Design review: a helical minibinder against RecX from Muribaculaceae

The target is the regulatory protein RecX from Muribaculaceae, and the site on it poses a mixed chemical problem. One helical stretch offers the target's K102, L105, R106, I109 and K110, so greasy side chains alternate with positively charged ones. A second offers Y120, V123, T124 and F126, mostly hydrophobic and partly aromatic. Between and beyond them lie G112, E114 and L127 in loops. A binder has to cover the greasy patches while giving the charges and exposed backbone suitable partners. The binder here is a 90-residue minibinder that approaches mainly with helices 1 and 2, with helix 3 at the edge. Structures and outcomes alike are computed, not measured, and no binding has been tested in the laboratory.

Target sequence: MTKKEFEERTGYTIPEDRYKEIEAMYLEAGEGIDKDAFCKDFKHHSDSVLLYRYYQQSTNLKEKLDDLRAERLETARLLIKEAADIDSATLRNQAIKLLGHKTYLREKIKLGIEFDAYDYELVTEFL

Starting binder sequence: SIEKEENLEFFRELLRLLRENARSKESKGEPVPFKLKQKILFQEVIVEATKAKSPEKREKLKELGKEIARAKDEETLERLREKFREILRQ

The first step makes four substitutions in the starting design, S27E + K35R + Q38K + T50I. If they are made together, the binder is predicted to bind the target far worse. In the starting design, the binder's K35 on helix 2 lies against the target's E114, while Q38 and T50 only graze Y120 and L127, and S27 has no steady contact. The model finds no reliable docked arrangement for the variant, so its new contacts cannot be read. Since K35R keeps the positive charge, charge loss at that position is not the explanation, and the four effects cannot be separated. The starting design remains the best design so far.

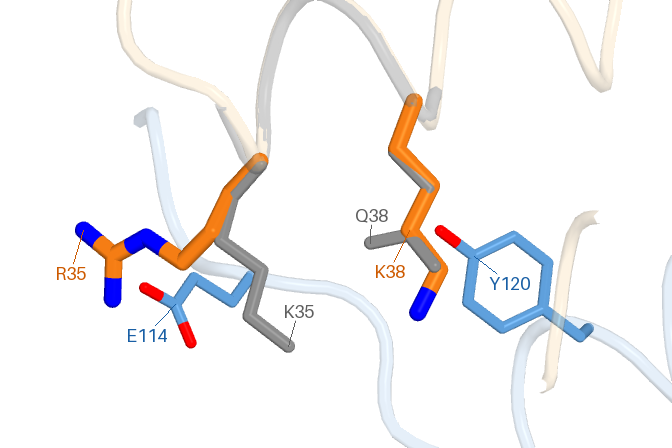
K35R and Q38K near the target's E114 and Y120, with the variant laid onto the earlier design's pose; the old side chains are gray, the new ones orange and the target's residues blue. Throughout, dashed lines are the polar contacts of just the one model drawn; a bond that most other predictions lack is treated as absent in the text.

The next step combines L18Y + K35N + Q38I + I46Y. Provided these are present, the binder's hold on the target is expected to loosen greatly. L18 on helix 1 covers the target's I109, and I46 on helix 2 fills in against V123 and L127. Tyrosine brings a bulky ring and a polar hydroxyl to both places, which probably suits these greasy contacts poorly, though the shared result assigns no blame. Again no trustworthy pose emerges, and the substitutions are dropped.

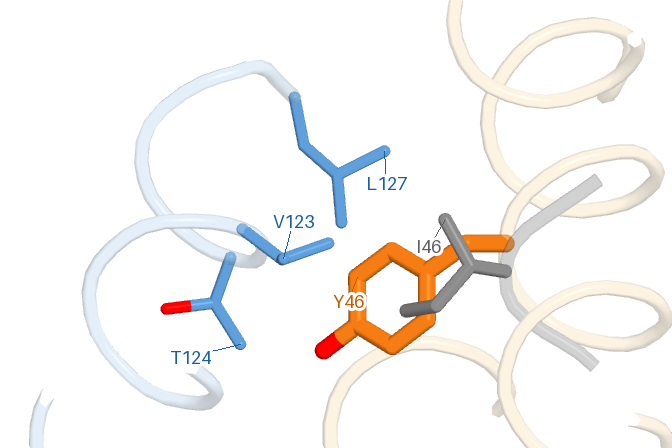
I46Y beside the target's V123, T124 and L127.

Next, the binder is changed by N7L + K39R + F42Y + A49S. What follows for binding is a predicted impairment, plain but not extreme. N7 on helix 1 hydrogen-bonds through its side chain to the target's K102 and to the backbone of F126; L7 has only a greasy contact with F126. On helix 2, R39 gives up a hydrogen bond to the backbone of I113 but touches F115 and Y120, Y42 keeps its contacts with Y120 and V123, and S49 loses L127. L14 also lets go of L105. The lost polar contacts at N7 may contribute, but the set does not isolate them. The starting design stands.

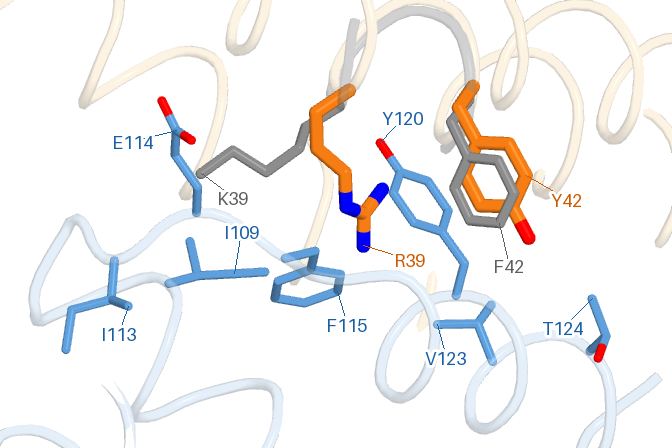
K39R and F42Y with the target's I109, I113, E114, F115, Y120, V123 and T124.

A single substitution follows, E13N. Affinity of the binder for the target, with the best design so far as reference, is predicted to decrease. E13 on helix 1 forms a salt bridge with the target's R106 and lies against it. Asparagine has no charge, and N13 makes no steady contact at all. Nearby, L14 loses L105 and L17 loses K110. The likely reason is the loss of a negative charge facing a positive one. E13 stays.

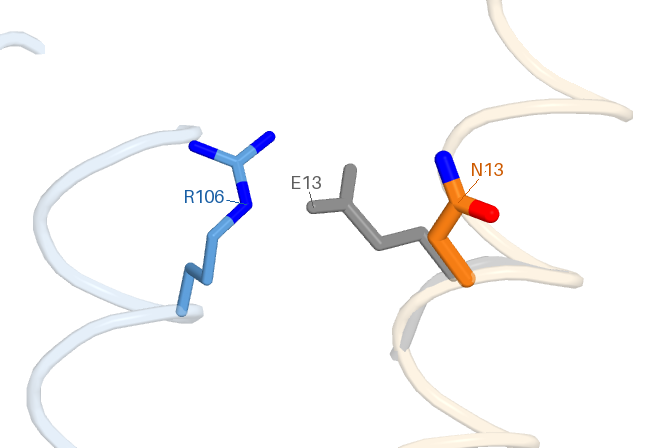
E13N beside the target's R106.

The next step puts four substitutions into helix 1: F10H + F11L + E13R + N21L. Engagement of the target by this variant wanes severely in the prediction. F10 normally covers K102 and L105, F11 reaches V123, F126 and L127, E13 pairs with R106, and N21 hydrogen-bonds to the backbone of I109. E13R would set positive charge against positive charge, a plausible source of trouble. Still, four contacting residues change at once and the model offers no dependable pose, so the damage cannot be divided among them. None is carried forward.

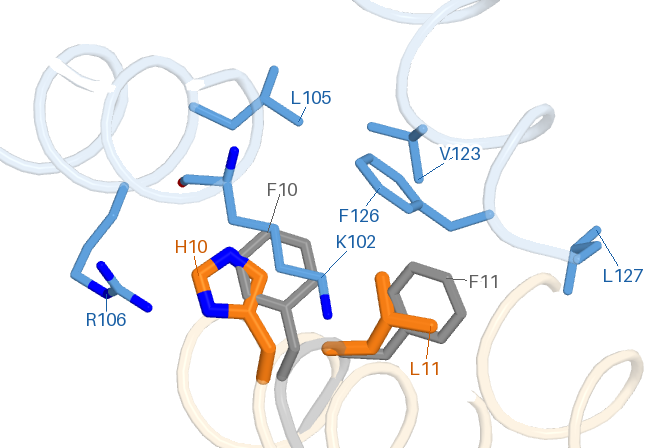
F10H and F11L near the target's K102, L105, R106, V123, F126 and L127, with the variant laid onto the earlier design's pose.

F10L then tests one of those positions alone. Here's the takeaway for F10L: predicted binding deteriorates sharply. F10 rests on the target's K102 and L105. Leucine is still hydrophobic, but it is smaller and has no aromatic ring, so greasiness alone seems insufficient here. With no convincing pose for the variant, its replacement contacts remain unknown. F10 is kept.

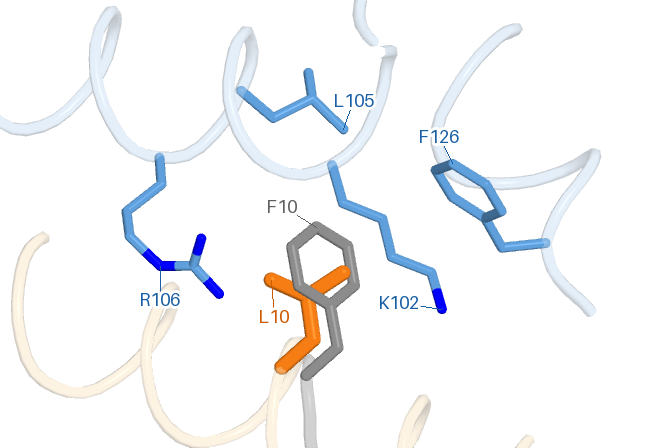
F10L with the target's K102, L105, R106 and F126.

Attention moves to helix 2 with F42N. If this substitution is made, the binder is predicted to bind the target far worse. F42 sits against the target's Y120 and V123, an aromatic and a greasy side chain. Asparagine is small and polar, probably a poor replacement in such surroundings. The modeled complex loses its definition, and F42 remains.

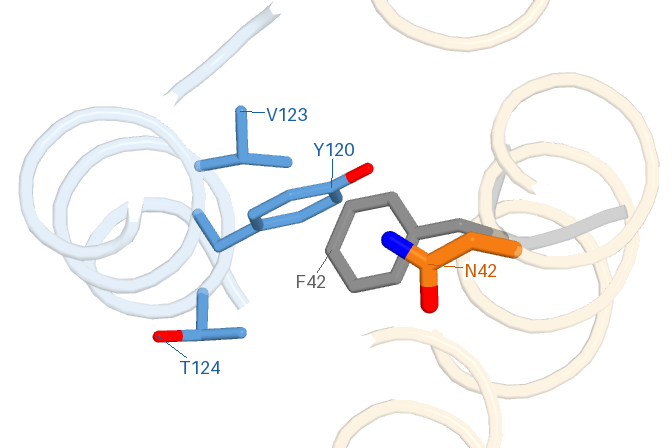
F42N with the target's Y120, V123 and T124.

The next substitution, A49F, is also on helix 2. Provided it is present, the binder's hold on the target is expected to loosen greatly. A49 makes a small contact with the target's L127. Phenylalanine is hydrophobic too, so polarity is not the problem; its much greater bulk may be. The absence of a credible pose leaves that as an inference. The best design so far keeps A49.

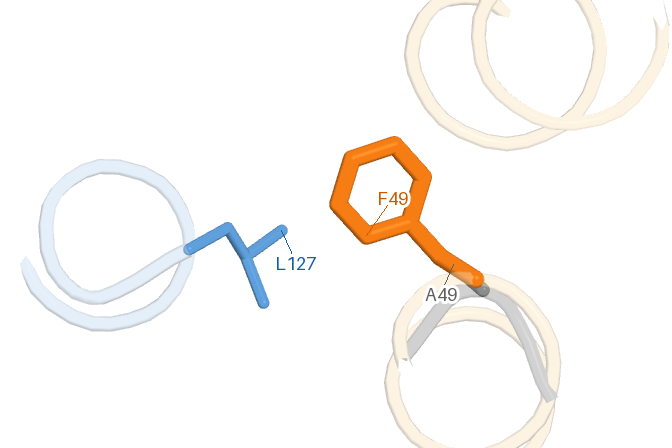
A49F beside the target's L127.

Back on helix 1, the binder is changed by L14Q. What follows for binding is a large predicted impairment. L14 touches the target's L105, R106 and I109, placing it in the greasy part of the first target helix. Glutamine is similar in length but polar, and probably gives up favorable hydrophobic contact. The model cannot place this variant with confidence, and L14 is retained.

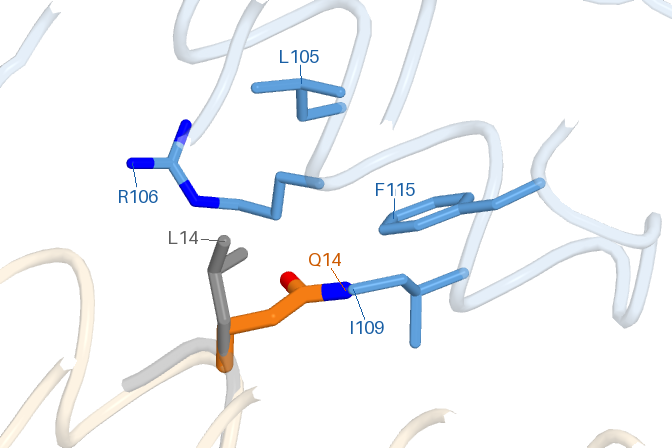
L14Q near the target's L105, R106, I109 and F115, with the variant laid onto the earlier design's pose.

F42H returns to the helix 2 position already tried as asparagine. Affinity of the binder for the target, with the best design so far as reference, is predicted to decrease, though less drastically than with F42N. H42 keeps contact with the target's Y120 but loses V123. Histidine retains an aromatic ring but is more polar than phenylalanine, which may explain why only part of the contact survives. F42 stays.

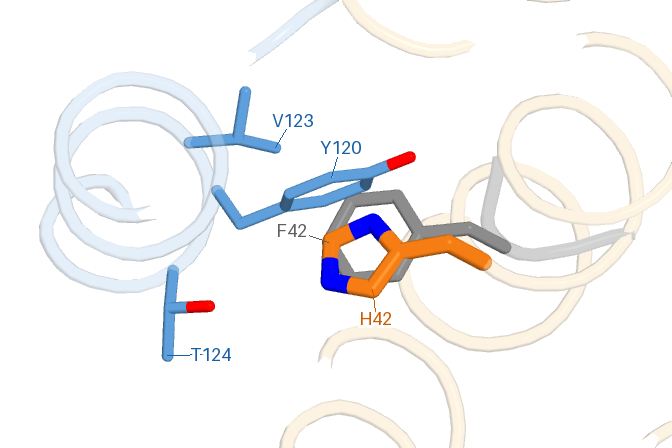
F42H with the target's Y120, V123 and T124.

N21L isolates another position from the earlier helix 1 group. Engagement of the target by the N21L variant wanes severely in the prediction. The side chain of N21 hydrogen-bonds to the backbone of the target's I109. Leucine's side chain cannot hydrogen-bond, so losing that polar link is the likely cost. No settled pose is available to show what L21 does instead. N21 is kept.

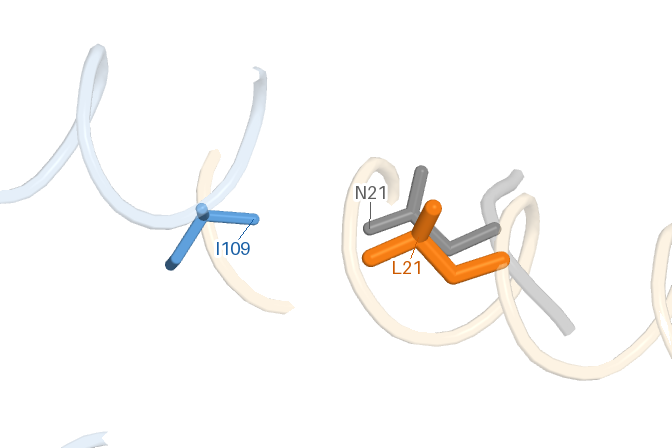
N21L beside the target's I109.

The next step is F42L. Here's the takeaway: predicted binding deteriorates sharply. Unlike asparagine and histidine, leucine is fully hydrophobic, yet it does not stand in for F42 against the target's Y120 and V123. Together, these replacements suggest that the position needs both greasiness and an aromatic ring. The model again gives no firm pose, and F42 remains.

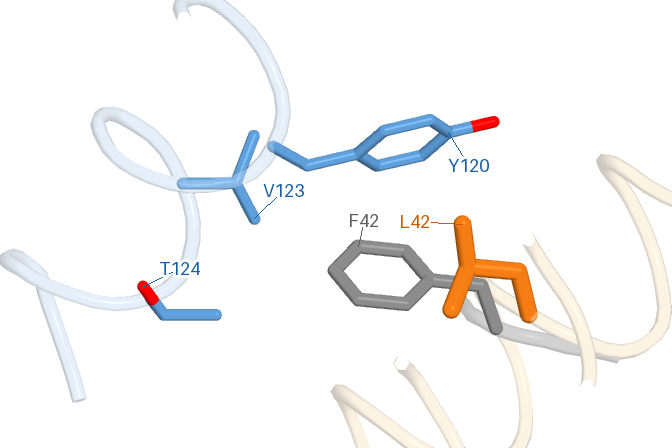
F42L with the target's Y120, V123 and T124.

Q38R is also on helix 2. If this substitution is made, the binder is predicted to bind the target about equally well. Q38 lies at the fringe of the contact with the target's Y120, and R38 makes the same slight contact. The added positive charge finds no new partner, which fits the flat result. With no gain, Q38 is retained.

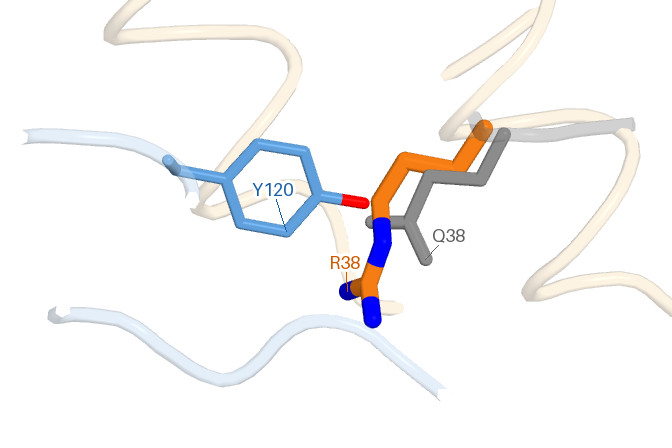
Q38R beside the target's Y120.

R58F moves to helix 3. Provided it is present, the binder's hold on the target is expected to tighten. R58 has no steady contact with the target, whereas F58 lies against L127. Nearby, Q38 now makes firmer contact with Y120, and K62 adds T124. Replacing a charged side chain with a greasy aromatic one probably suits L127 better. R58F is carried forward and becomes part of the best design so far.

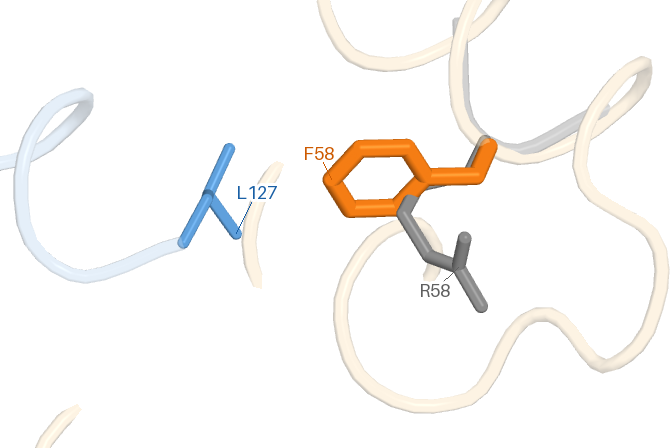
R58F beside the target's L127.

The next step, on this new background, changes the binder by K66R, also on helix 3. What follows for binding is no clear net effect in the prediction. K66 only brushes the target's T124, while R66 forms a salt bridge with E121. The opposite charges suit each other, but the added contact does not translate into a predicted gain. K66R alone is not carried forward.

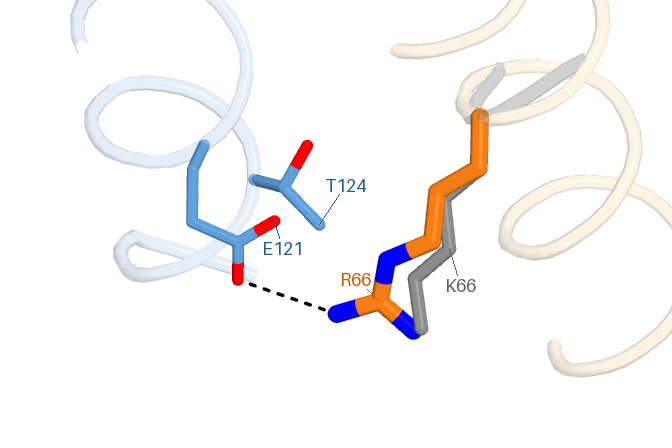
K66R with the target's E121 and T124.

The same substitution returns in company: E3Q + E9P + K66R + E78R. Affinity of the binder for the target, with the best design so far as reference, is predicted to increase. R66 again pairs with E121. Positions 3 and 9 on helix 1 and position 78 on helix 4 have no steady target contact before or after. Because K66R alone made no clear difference, its salt bridge does not account for the gain by itself, and the contacts do not show what does. All four substitutions are carried forward together.

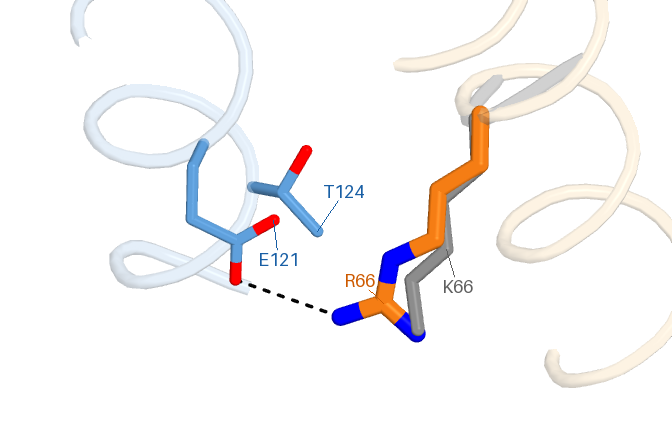
K66R with the target's E121 and T124, in the variant that also carries E3Q, E9P and E78R.

From there, the next step is N21F + K35Y + I46F + R66H. Engagement of the target by this variant wanes severely in the prediction, even though contacts can be read. F21 loses the hydrogen bond to the backbone of I109 and only skims G112. Y35 keeps E114 and gains a side-chain hydrogen bond to the backbone of G112; F46 keeps V123 and L127 and adds T124. H66 exchanges the E121 salt bridge for contact with T124. Elsewhere F10 gains F126, while Q38 loses Y120 and K62 loses T124. The lost N21 bond agrees with the earlier N21L result, but the contacts do not fully explain so large a drop. All four are dropped.

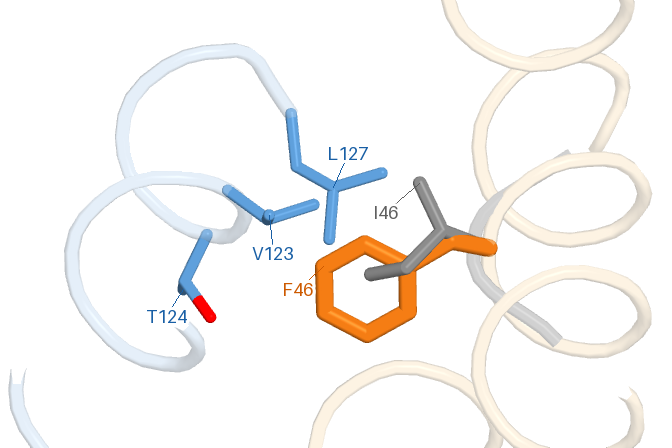
I46F with the target's V123, T124 and L127.

K39A takes helix 2 alone. Here's the takeaway for K39A: predicted binding improves. The side chain of K39 hydrogen-bonds to the backbone of the target's I113 and touches F115 and Y120. A39 gives up those contacts, but its own backbone hydrogen-bonds to Y120. L17 gains contact with R106 and I109, while R66 loses its salt bridge with E121. Removing a long charged side chain from beside two aromatic residues may help, though the modeled rearrangement extends beyond this position. K39A is carried forward.

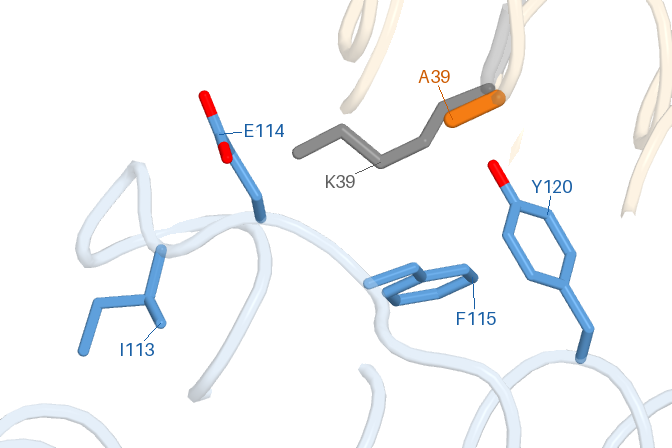
K39A with the target's I113, E114, F115 and Y120.

The step after that is S24D, on helix 1. If this substitution is made, the binder is predicted to bind the target about equally well. Neither S24 nor D24 has a steady contact with the target, so the new negative charge has no evident partner. This fits the unchanged prediction, and S24 is kept.

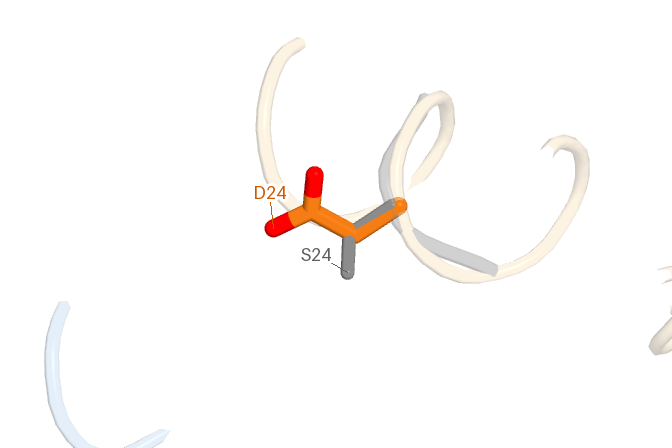
S24D on the binder, with no target residue close enough to be drawn.

The overall best is therefore the design carrying E3Q, E9P, K39A, R58F, K66R and E78R, predicted to bind far better than the starting design.

Final binder sequence: SIQKEENLPFFRELLRLLRENARSKESKGEPVPFKLKQAILFQEVIVEATKAKSPEKFEKLKELGREIARAKDEETLRRLREKFREILRQ

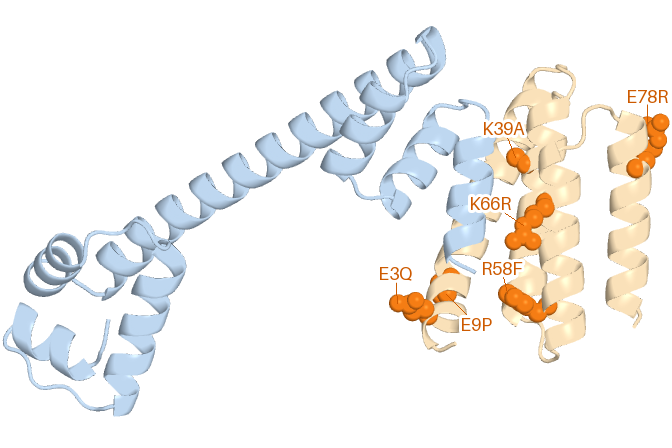
The whole final complex, with the target pale blue, the binder pale orange and the side chains that differ from the start shown as orange spheres.

What this target wants, as far as the predictions favor anything, is a greasy core framed by a few exact polar contacts. On helix 1, keep phenylalanine at F10, against K102, L105 and R106, and leucine at L14, against L105, R106 and I109. Keep a negative charge at E13 for R106, and keep N21 for the backbone of I109. N7, F11 and L18 also make contacts worth preserving, but their replacements were tried only in groups. On helix 2, F42 calls for a hydrophobic aromatic side chain against Y120 and V123: asparagine, histidine and leucine all fare worse, while tyrosine keeps the contacts but was tested only within a losing group. A49 should stay small near L127. I46 is best left alone, with the caution that its changes were never isolated. Alanine is favored over lysine at position 39, and phenylalanine over arginine at 58, where it meets L127. An arginine at 66 can pair with E121, but that salt bridge is no reliable source of gain. Avoid polar side chains in the greasy contacts, extra bulk at A49 and loss of charge at E13. The benefit of E3Q, E9P and E78R belongs to a group that includes K66R, and its cause remains open.